A lysine projects from a helix at one edge of the binding site on the target, an anti-sigma factor antagonist. Beside it lies a largely nonpolar, mostly helical surface, with an arginine on another edge. The binder was a nanobody, and residues are numbered sequentially along each chain, not by an antibody scheme. All structures and binding outcomes described here were computed, not measured.

Target sequence: MDLDLSARDLEGVSVVAVNGEIDVYTAPRLRDRITDLVGSGTYRIVIDLEGVEFLDSTGLGVLVGGLKKVRAHNGSLQLVCTQERLLKIFRITGLAKVFAIHEDVASAVAAA

Starting nanobody: QVQLVESGGGVVQTGDSLMLSCTVSGHISSLDVLGWFRQTPRKQREFVAAIDREVDFAIYGNSVKGRFTVSRDNAKNMVYLRMNSLKPEDTAVYFCAVASDFAGFTARPSEISYWGQGTQVTVSS

Computed backbone of the complex, before any changes:
């Protein structure tokens, strides 16, 4: 399954919309996108997961890595997710305590 | 440079438990993920488990999930692999590894930054 990534700036925050499946085959593309943003000086990032159909442990690892990358530059990485299936994954893995997860992009941007 | 030294390997019986240790020395400031691979003579190295150095989050290979637990003790610069319910199929050389992120463990082993020398685990019938 393909992964589609698109990014836009909103009020000084990069919003990366993720569509499709995040798994062992596609997660490196998300990692690389975050790395490129941080490398070009972007440290306030929102990852919009509303279009994500599948998220495995490799994908969760990429999100953890991204959070740590922005925090090293005193930045933030916010998530947007309302899908209960994915929210359950964040709860079961303990990552719901690590990430700020918002119901919409506006809230995530305001917190970034 | 970073050095990784495994210990705790040996010969055990099916159903036994064993704990491997890995001493991590050197500067690992940008290497956020620690973990384990294993290898049999006829196969490429197989991902076993990895854990983030700071965040309480770990990933396991499908063949060991539920039986193995990876952990770390940052004060002692150690990473551990507790292996329960061992099977003959777990017989392998186990390697400690470090990388900058989880993708080096789960997707792209060429991105592993440092490898240990390995410790043999043999599980008898």
């Amino acid at each position: 399954m393909d992964l589609d990534l698109s990014a836009r700036d909103l009020e000084g925050v990069s919003v990366v919309a993720v569509n499709g499946e995040i798994d062992v085959y596609t997660a490196p593309r998300l990692r690389d996108r975050i790395t490129d943003l941080v490398g070009s000086g972007t440290y306030r990032i929102v990852i919009d997961l509303e279009g994500v159909e599948f998220l495995d442990s490799t994908g969760l690892g990429v999100l953890v890595g991204g959070l740590k990358k922005v925090r090293a530059h005193n930045g933030s990485l916010q998530l947007v997710c309302t899908q209960e299936r994915l929210l359950k994954i964040f709860r079961i893995t303990g990552l719901a305590k690590v990430f700020a997860i918002h119901e919409d992009v506006a809230s995530a941007v305001a917190a970034a | 440079q970073v050095q990784l030294v495994e210990s705790g390997g040996g010969v055990v019986q099916t159903g036994d438990s064993l704990m491997l240790s890995c001493t991590v020395s050197g500067h690992i400031s940008s290497l956020d993920v620690l973990g384990w691979f294993r290898q049999t003579p006829r196969k490429q190295r197989e991902f076993v488990a990895a854990i983030d150095r700071e965040v309480d989050f770990a990933i396991y290979g499908n063949s060991v999930k539920g039986r193995f637990t990876v952990s770390r003790d940052n004060a002692k610069n150690m990473v551990y692999l507790r292996m329960n319910s061992l099977k003959p199929e777990d017989t392998a050389v186990y390697f400690c590894a470090v990388a900058s992120d989880f993708a080096g463990f789960t997707a792209r082993p060429s991105e592993i930054s440092y490898w240990g020398q390995g410790t043999q685990v043999t599980v008898s019938s």

In the starting model, the binder's Asp32 (CDR1), Asp52 and Glu54 (CDR2) formed salt bridges with target Lys68. Val55, Phe57 and Ile59 of CDR2 lay along the neighbouring surface, while CDR3 reached target Thr58, Pro28 and Arg31. All edits below were made in the binder.

The Phe57Gly variant, set against the starting design, was predicted to be a much weaker binder. The phenyl ring had covered target Leu60, Gly61, Val64, Thr93 and Leu95, whereas glycine only grazed the surface. The pose shifted, and binder Asp101 lost its salt bridges to target Arg31 and Lys69. New packing elsewhere apparently could not replace the ring.

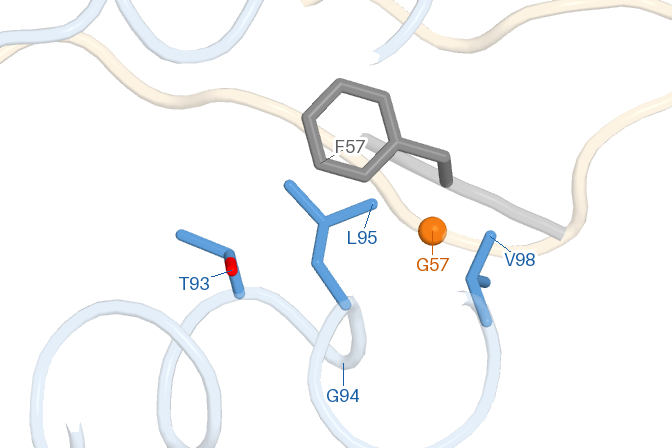
Phe57Gly near target Thr93, Gly94, Leu95 and Val98, with the old binder laid onto the new pose (old side chain gray, new orange, target residues blue). In every panel, a dashed line is a polar contact in that particular model; only those that persist from model to model count as bonds in the text.

In the model, the Asp52Glu variant seemed to bind less strongly than the starting design. The longer acid kept the salt bridge to target Lys68, but binder Phe57 lost contact with target Gly61. The extra methylene may have nudged CDR2 out of place.

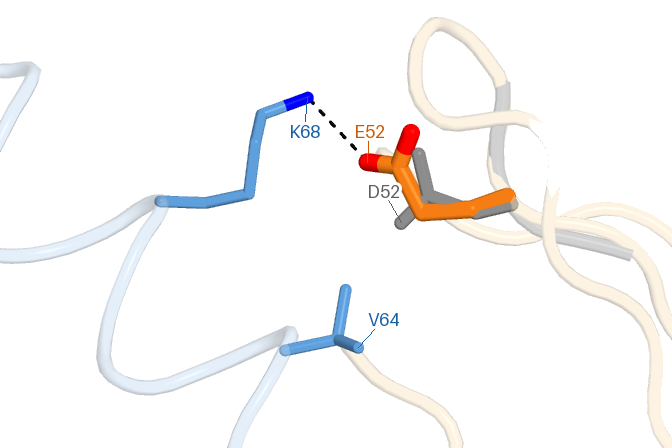
Asp52Glu beside target Val64 and Lys68.

The Phe102Leu variant, modelled in complex with the target, was seemingly a far weaker binder. Both side chains at this CDR3 position rested on target Gly61, although binder Phe57 again lost its own contact there. Glycine leaves the helix backbone exposed, and a flat ring may cover it better than a branched chain.

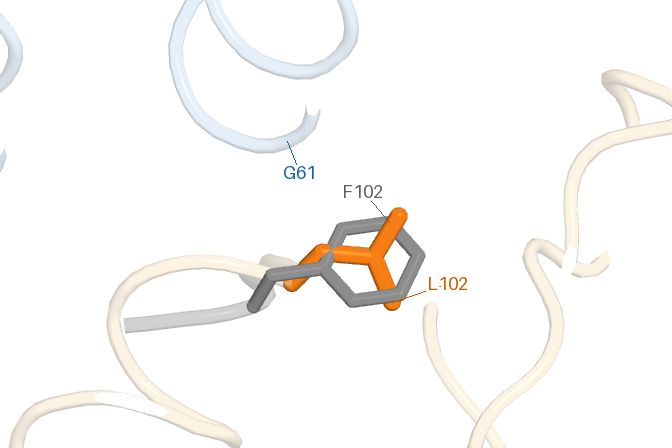
Phe102Leu beside target Gly61.

Asp32Gln and Val55Ile together produced tighter predicted binding than the starting design. Gln32 exchanged a salt bridge with target Lys68 for a hydrogen bond, and Ile55 reached that lysine while still touching target Val64 and Val98. Binder Asp101 lost its salt bridge to target Lys69. Fuller packing may have helped, but neither edit was tested alone. This pair was carried forward in the best design so far.

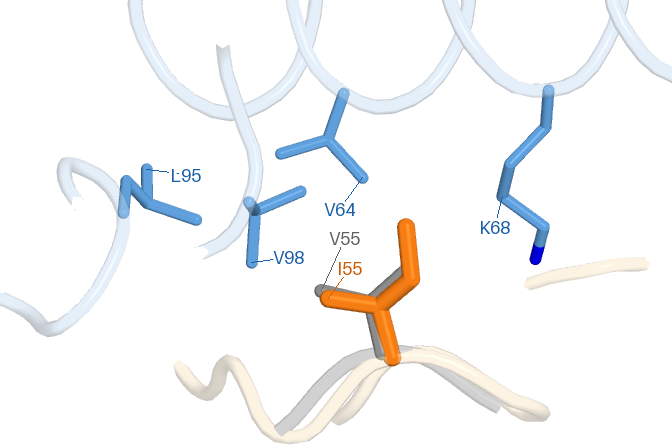
Val55Ile among target Val64, Lys68, Leu95 and Val98.

With Gln32Met and Ile55Met, computed engagement with the target likely faded sharply. Met32 could not keep the hydrogen bond to target Lys68, and Met55 no longer touched target Val64. Binder Thr106 also lost its hydrogen bond to target Thr58. Either methionine could have been responsible.

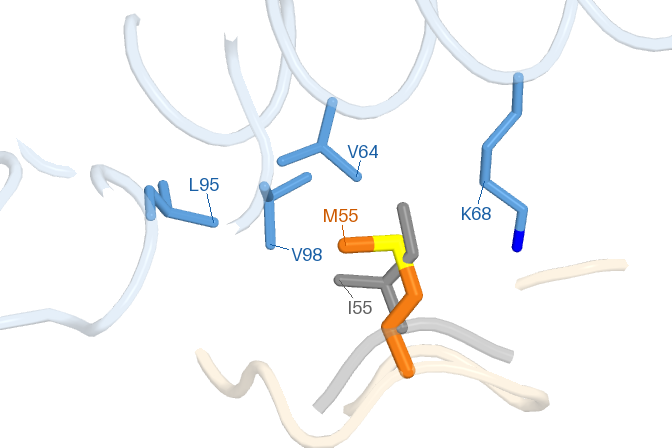
Ile55Met among target Val64, Lys68, Leu95 and Val98.

The Phe57Pro variant was predicted to be a much weaker binder than the best design so far. It could not be placed reliably on the target. Proline is too compact to span the patch from target Leu60 to Leu95, and it may also have distorted the binder's backbone.

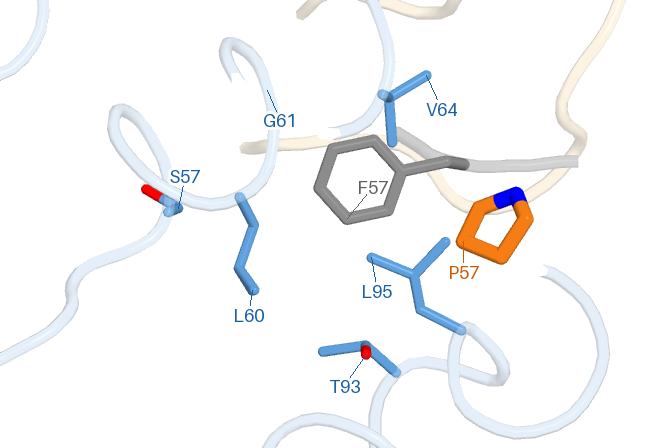
Phe57Pro laid onto the earlier pose, near target Leu60, Val64, Thr93 and Leu95.

The Phe57Tyr variant seemed, by prediction, to bind more strongly. The ring stayed on target Leu60, Thr93 and Leu95, traded Val64 for Gly61, and gained a hydrogen bond to the backbone of target Ser57. The hydroxyl probably added a polar anchor while preserving aromatic packing. Tyr57 was retained.

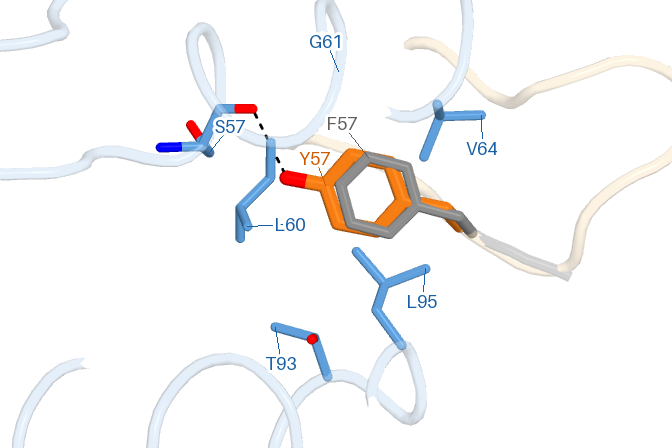
Phe57Tyr among target Ser57, Leu60, Gly61, Thr93 and Leu95.

Modelled with the target, the Tyr57Asn variant appeared to be a far weaker binder. No dependable pose emerged. Asparagine can form hydrogen bonds, but it presumably lacked the reach and nonpolar area that tyrosine had brought to target Ser57, Leu60 and Leu95.

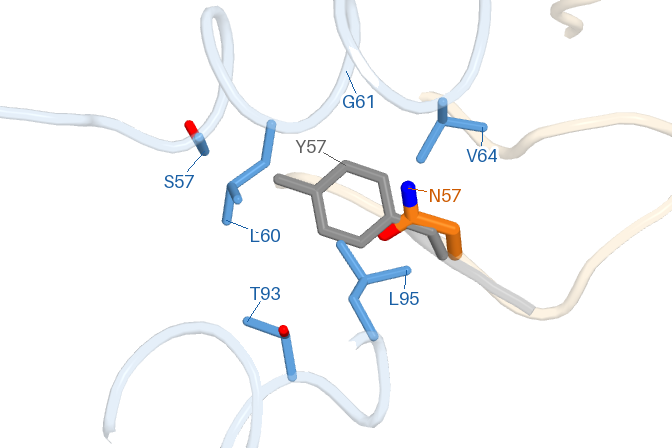
Tyr57Asn laid onto the earlier pose, near target Ser57, Leu60 and Leu95.

Ile55Thr with Ile59Leu produced much looser predicted binding than the best design so far. The binder's placement was uncertain. Threonine brought a hydroxyl to a position that had faced target Val64 and Val98, and leucine moved the branch point of the side chain that had met target Ser57. Their effects could not be separated.

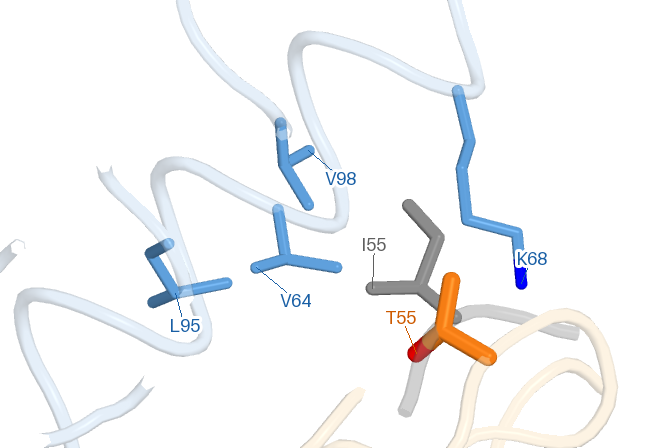
Ile55Thr laid onto the earlier pose, near target Val64, Lys68 and Val98.

The Ile59Gln variant's modelled engagement likely fell steeply. Glutamine still touched target Ser57 and now hydrogen-bonded to its backbone, but binder Tyr57 lost its own bond there and moved from target Leu60 toward Val64. Binder Glu54 also lost its salt bridge to target Lys68. The new bond seems to have come at the expense of a better arrangement.

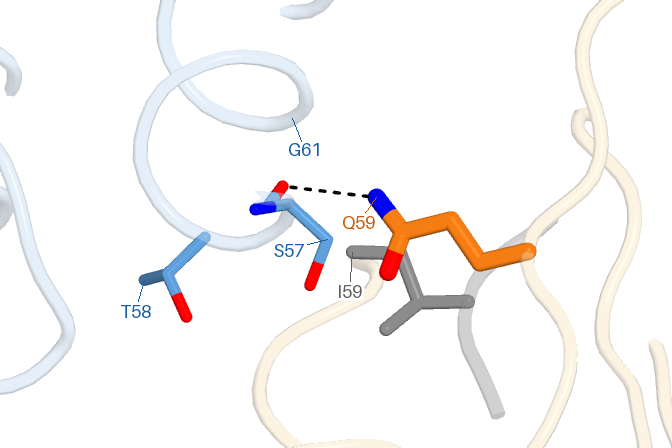
Ile59Gln beside target Ser57, Thr58 and Gly61.

The Tyr57Arg variant was computed to be a much weaker binder. The model found no convincing way to dock it. Arginine has length, but it would put a charge on the patch around target Leu60 and Leu95, which probably favors a neutral ring.

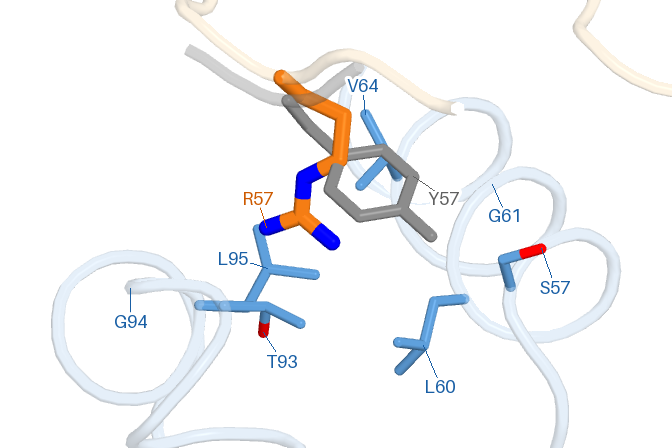
Tyr57Arg laid onto the earlier pose, near target Ser57, Leu60, Thr93 and Leu95.

In the prediction, the Thr106Tyr variant seemed to bind far less strongly. Threonine at this CDR3 position had packed against target Thr58 and hydrogen-bonded to it, while the tyrosine variant had no trustworthy pose. The ring may have been too bulky for so close an approach.

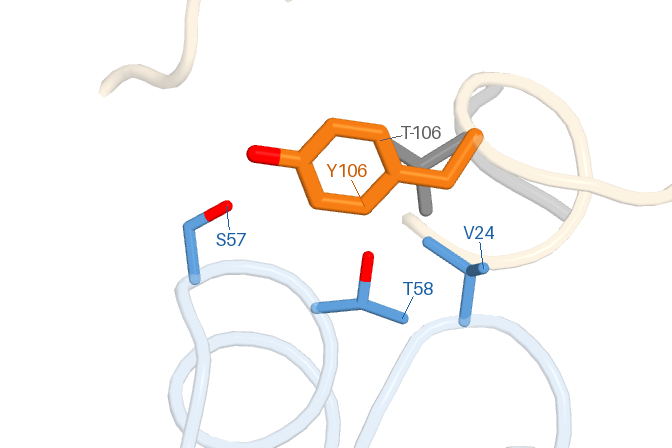
Thr106Tyr laid onto the earlier pose, near target Val24, Ser57 and Thr58.

The Ala103Glu variant, once modelled, looked like a much weaker binder. Alanine, in CDR3, had only brushed target Pro28 and Arg31. Glutamate lay against target Thr58 without forming a salt bridge to Arg31, and binder Tyr57 gained contact with target Val64. An unpaired charge in largely nonpolar surroundings was a plausible cost.

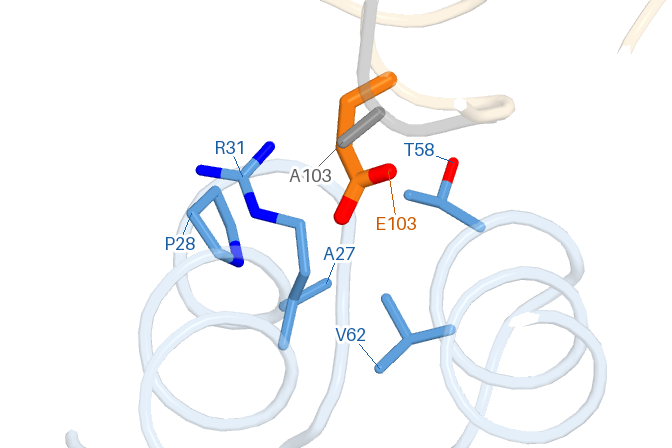
Ala103Glu among target Ala27, Pro28, Arg31, Thr58 and Val62.

Asp56Pro produced predicted binding about equivalent to that of the best design so far. Both residues made only marginal contact with target Thr93, suggesting that this CDR2 position contributed little directly. The edit was not kept.

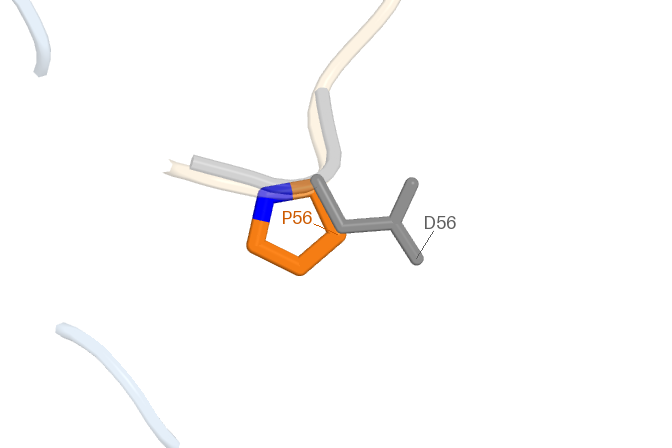
Asp56Pro, with no target residue close enough to be drawn.

With Glu54Asp and Phe102Lys, predicted engagement likely dropped sharply. Asp54 preserved the salt bridge to target Lys68, but Lys102 left target Gly61 and only skimmed Gly65 and Lys69. Binder Asp101 and Thr106 lost their polar bonds to target Arg31 and Thr58, respectively. Removing the ring was a plausible cause, given Phe102Leu, although neither of these edits was isolated.

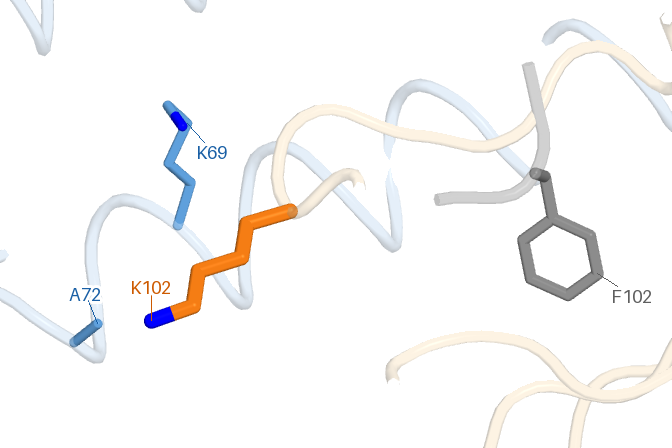
Phe102Lys near target Lys69 and Ala72, with the old binder laid onto the new pose.

The Ala103Leu variant, set against the best design so far, was predicted to be a stronger binder. Leucine packed against target Ala27, Pro28, Arg31 and Val62, a surface that alanine had hardly reached. Taken with the glutamate result, this suggested an underfilled hollow suited to nonpolar bulk. Leu103 was carried forward.

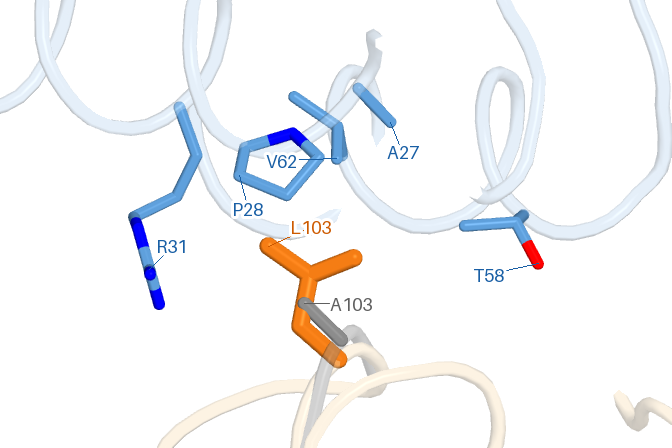
Ala103Leu among target Ala27, Pro28, Arg31 and Val62.

The Arg108Glu variant seemed to bind less strongly in the model. The edit replaced a like-charge approach to target Arg31 with a salt bridge, but gave up packing on target Pro28. That packing may have mattered more, particularly as binder Asp101 and Glu111 already paired with Arg31.

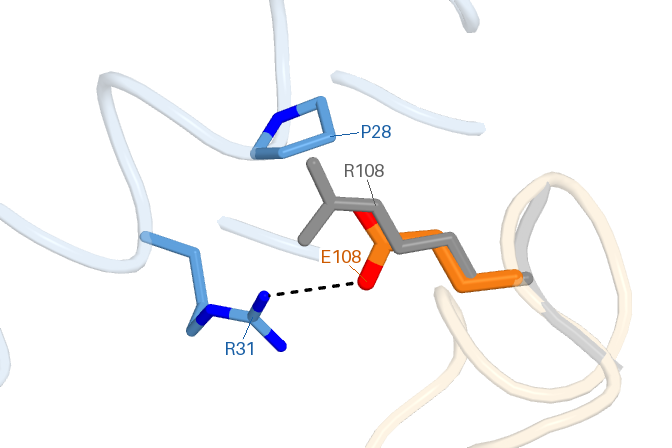
Arg108Glu beside target Pro28 and Arg31.

The best design overall combined Asp32Gln, Val55Ile, Phe57Tyr and Ala103Leu. It was predicted to bind far better than the starting nanobody, and its interface was modelled with confidence.

Final nanobody: QVQLVESGGGVVQTGDSLMLSCTVSGHISSLQVLGWFRQTPRKQREFVAAIDREIDYAIYGNSVKGRFTVSRDNAKNMVYLRMNSLKPEDTAVYFCAVASDFLGFTARPSEISYWGQGTQVTVSS

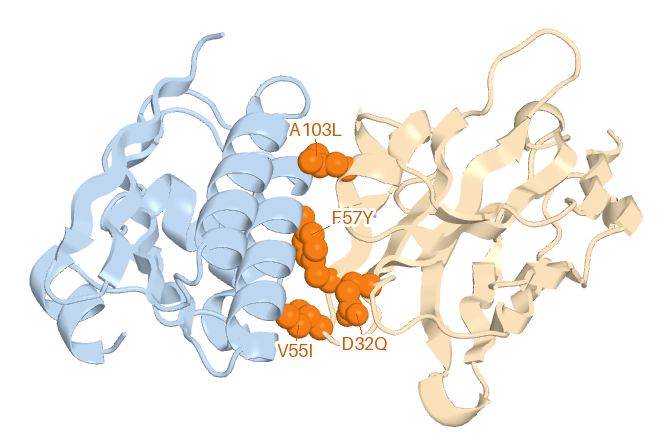
The final complex, with the target pale blue, the binder pale orange and side chains that differ from the start shown as orange spheres.

For this target, the predictions favored aromatic side chains at binder positions 57 and 102. Tyrosine at 57 covered the target's Leu60–Leu95 patch and bonded to its Ser57 backbone, while phenylalanine at 102 lay over target Gly61. They also favored leucine at 103 by target Pro28 and Val62, isoleucine at 59, a small hydrogen-bonding threonine at 106, and arginine over glutamate at 108. Target Lys68 was best surrounded by Asp52, Glu54 and the jointly introduced Gln32 and Ile55, while Asp101 and Glu111 paired with target Arg31. The changes to avoid, by these predictions, were removing either ring, adding charge at 57 or 103, lengthening Asp52, putting a large ring at 106, and gaining a polar bond at the expense of existing packing.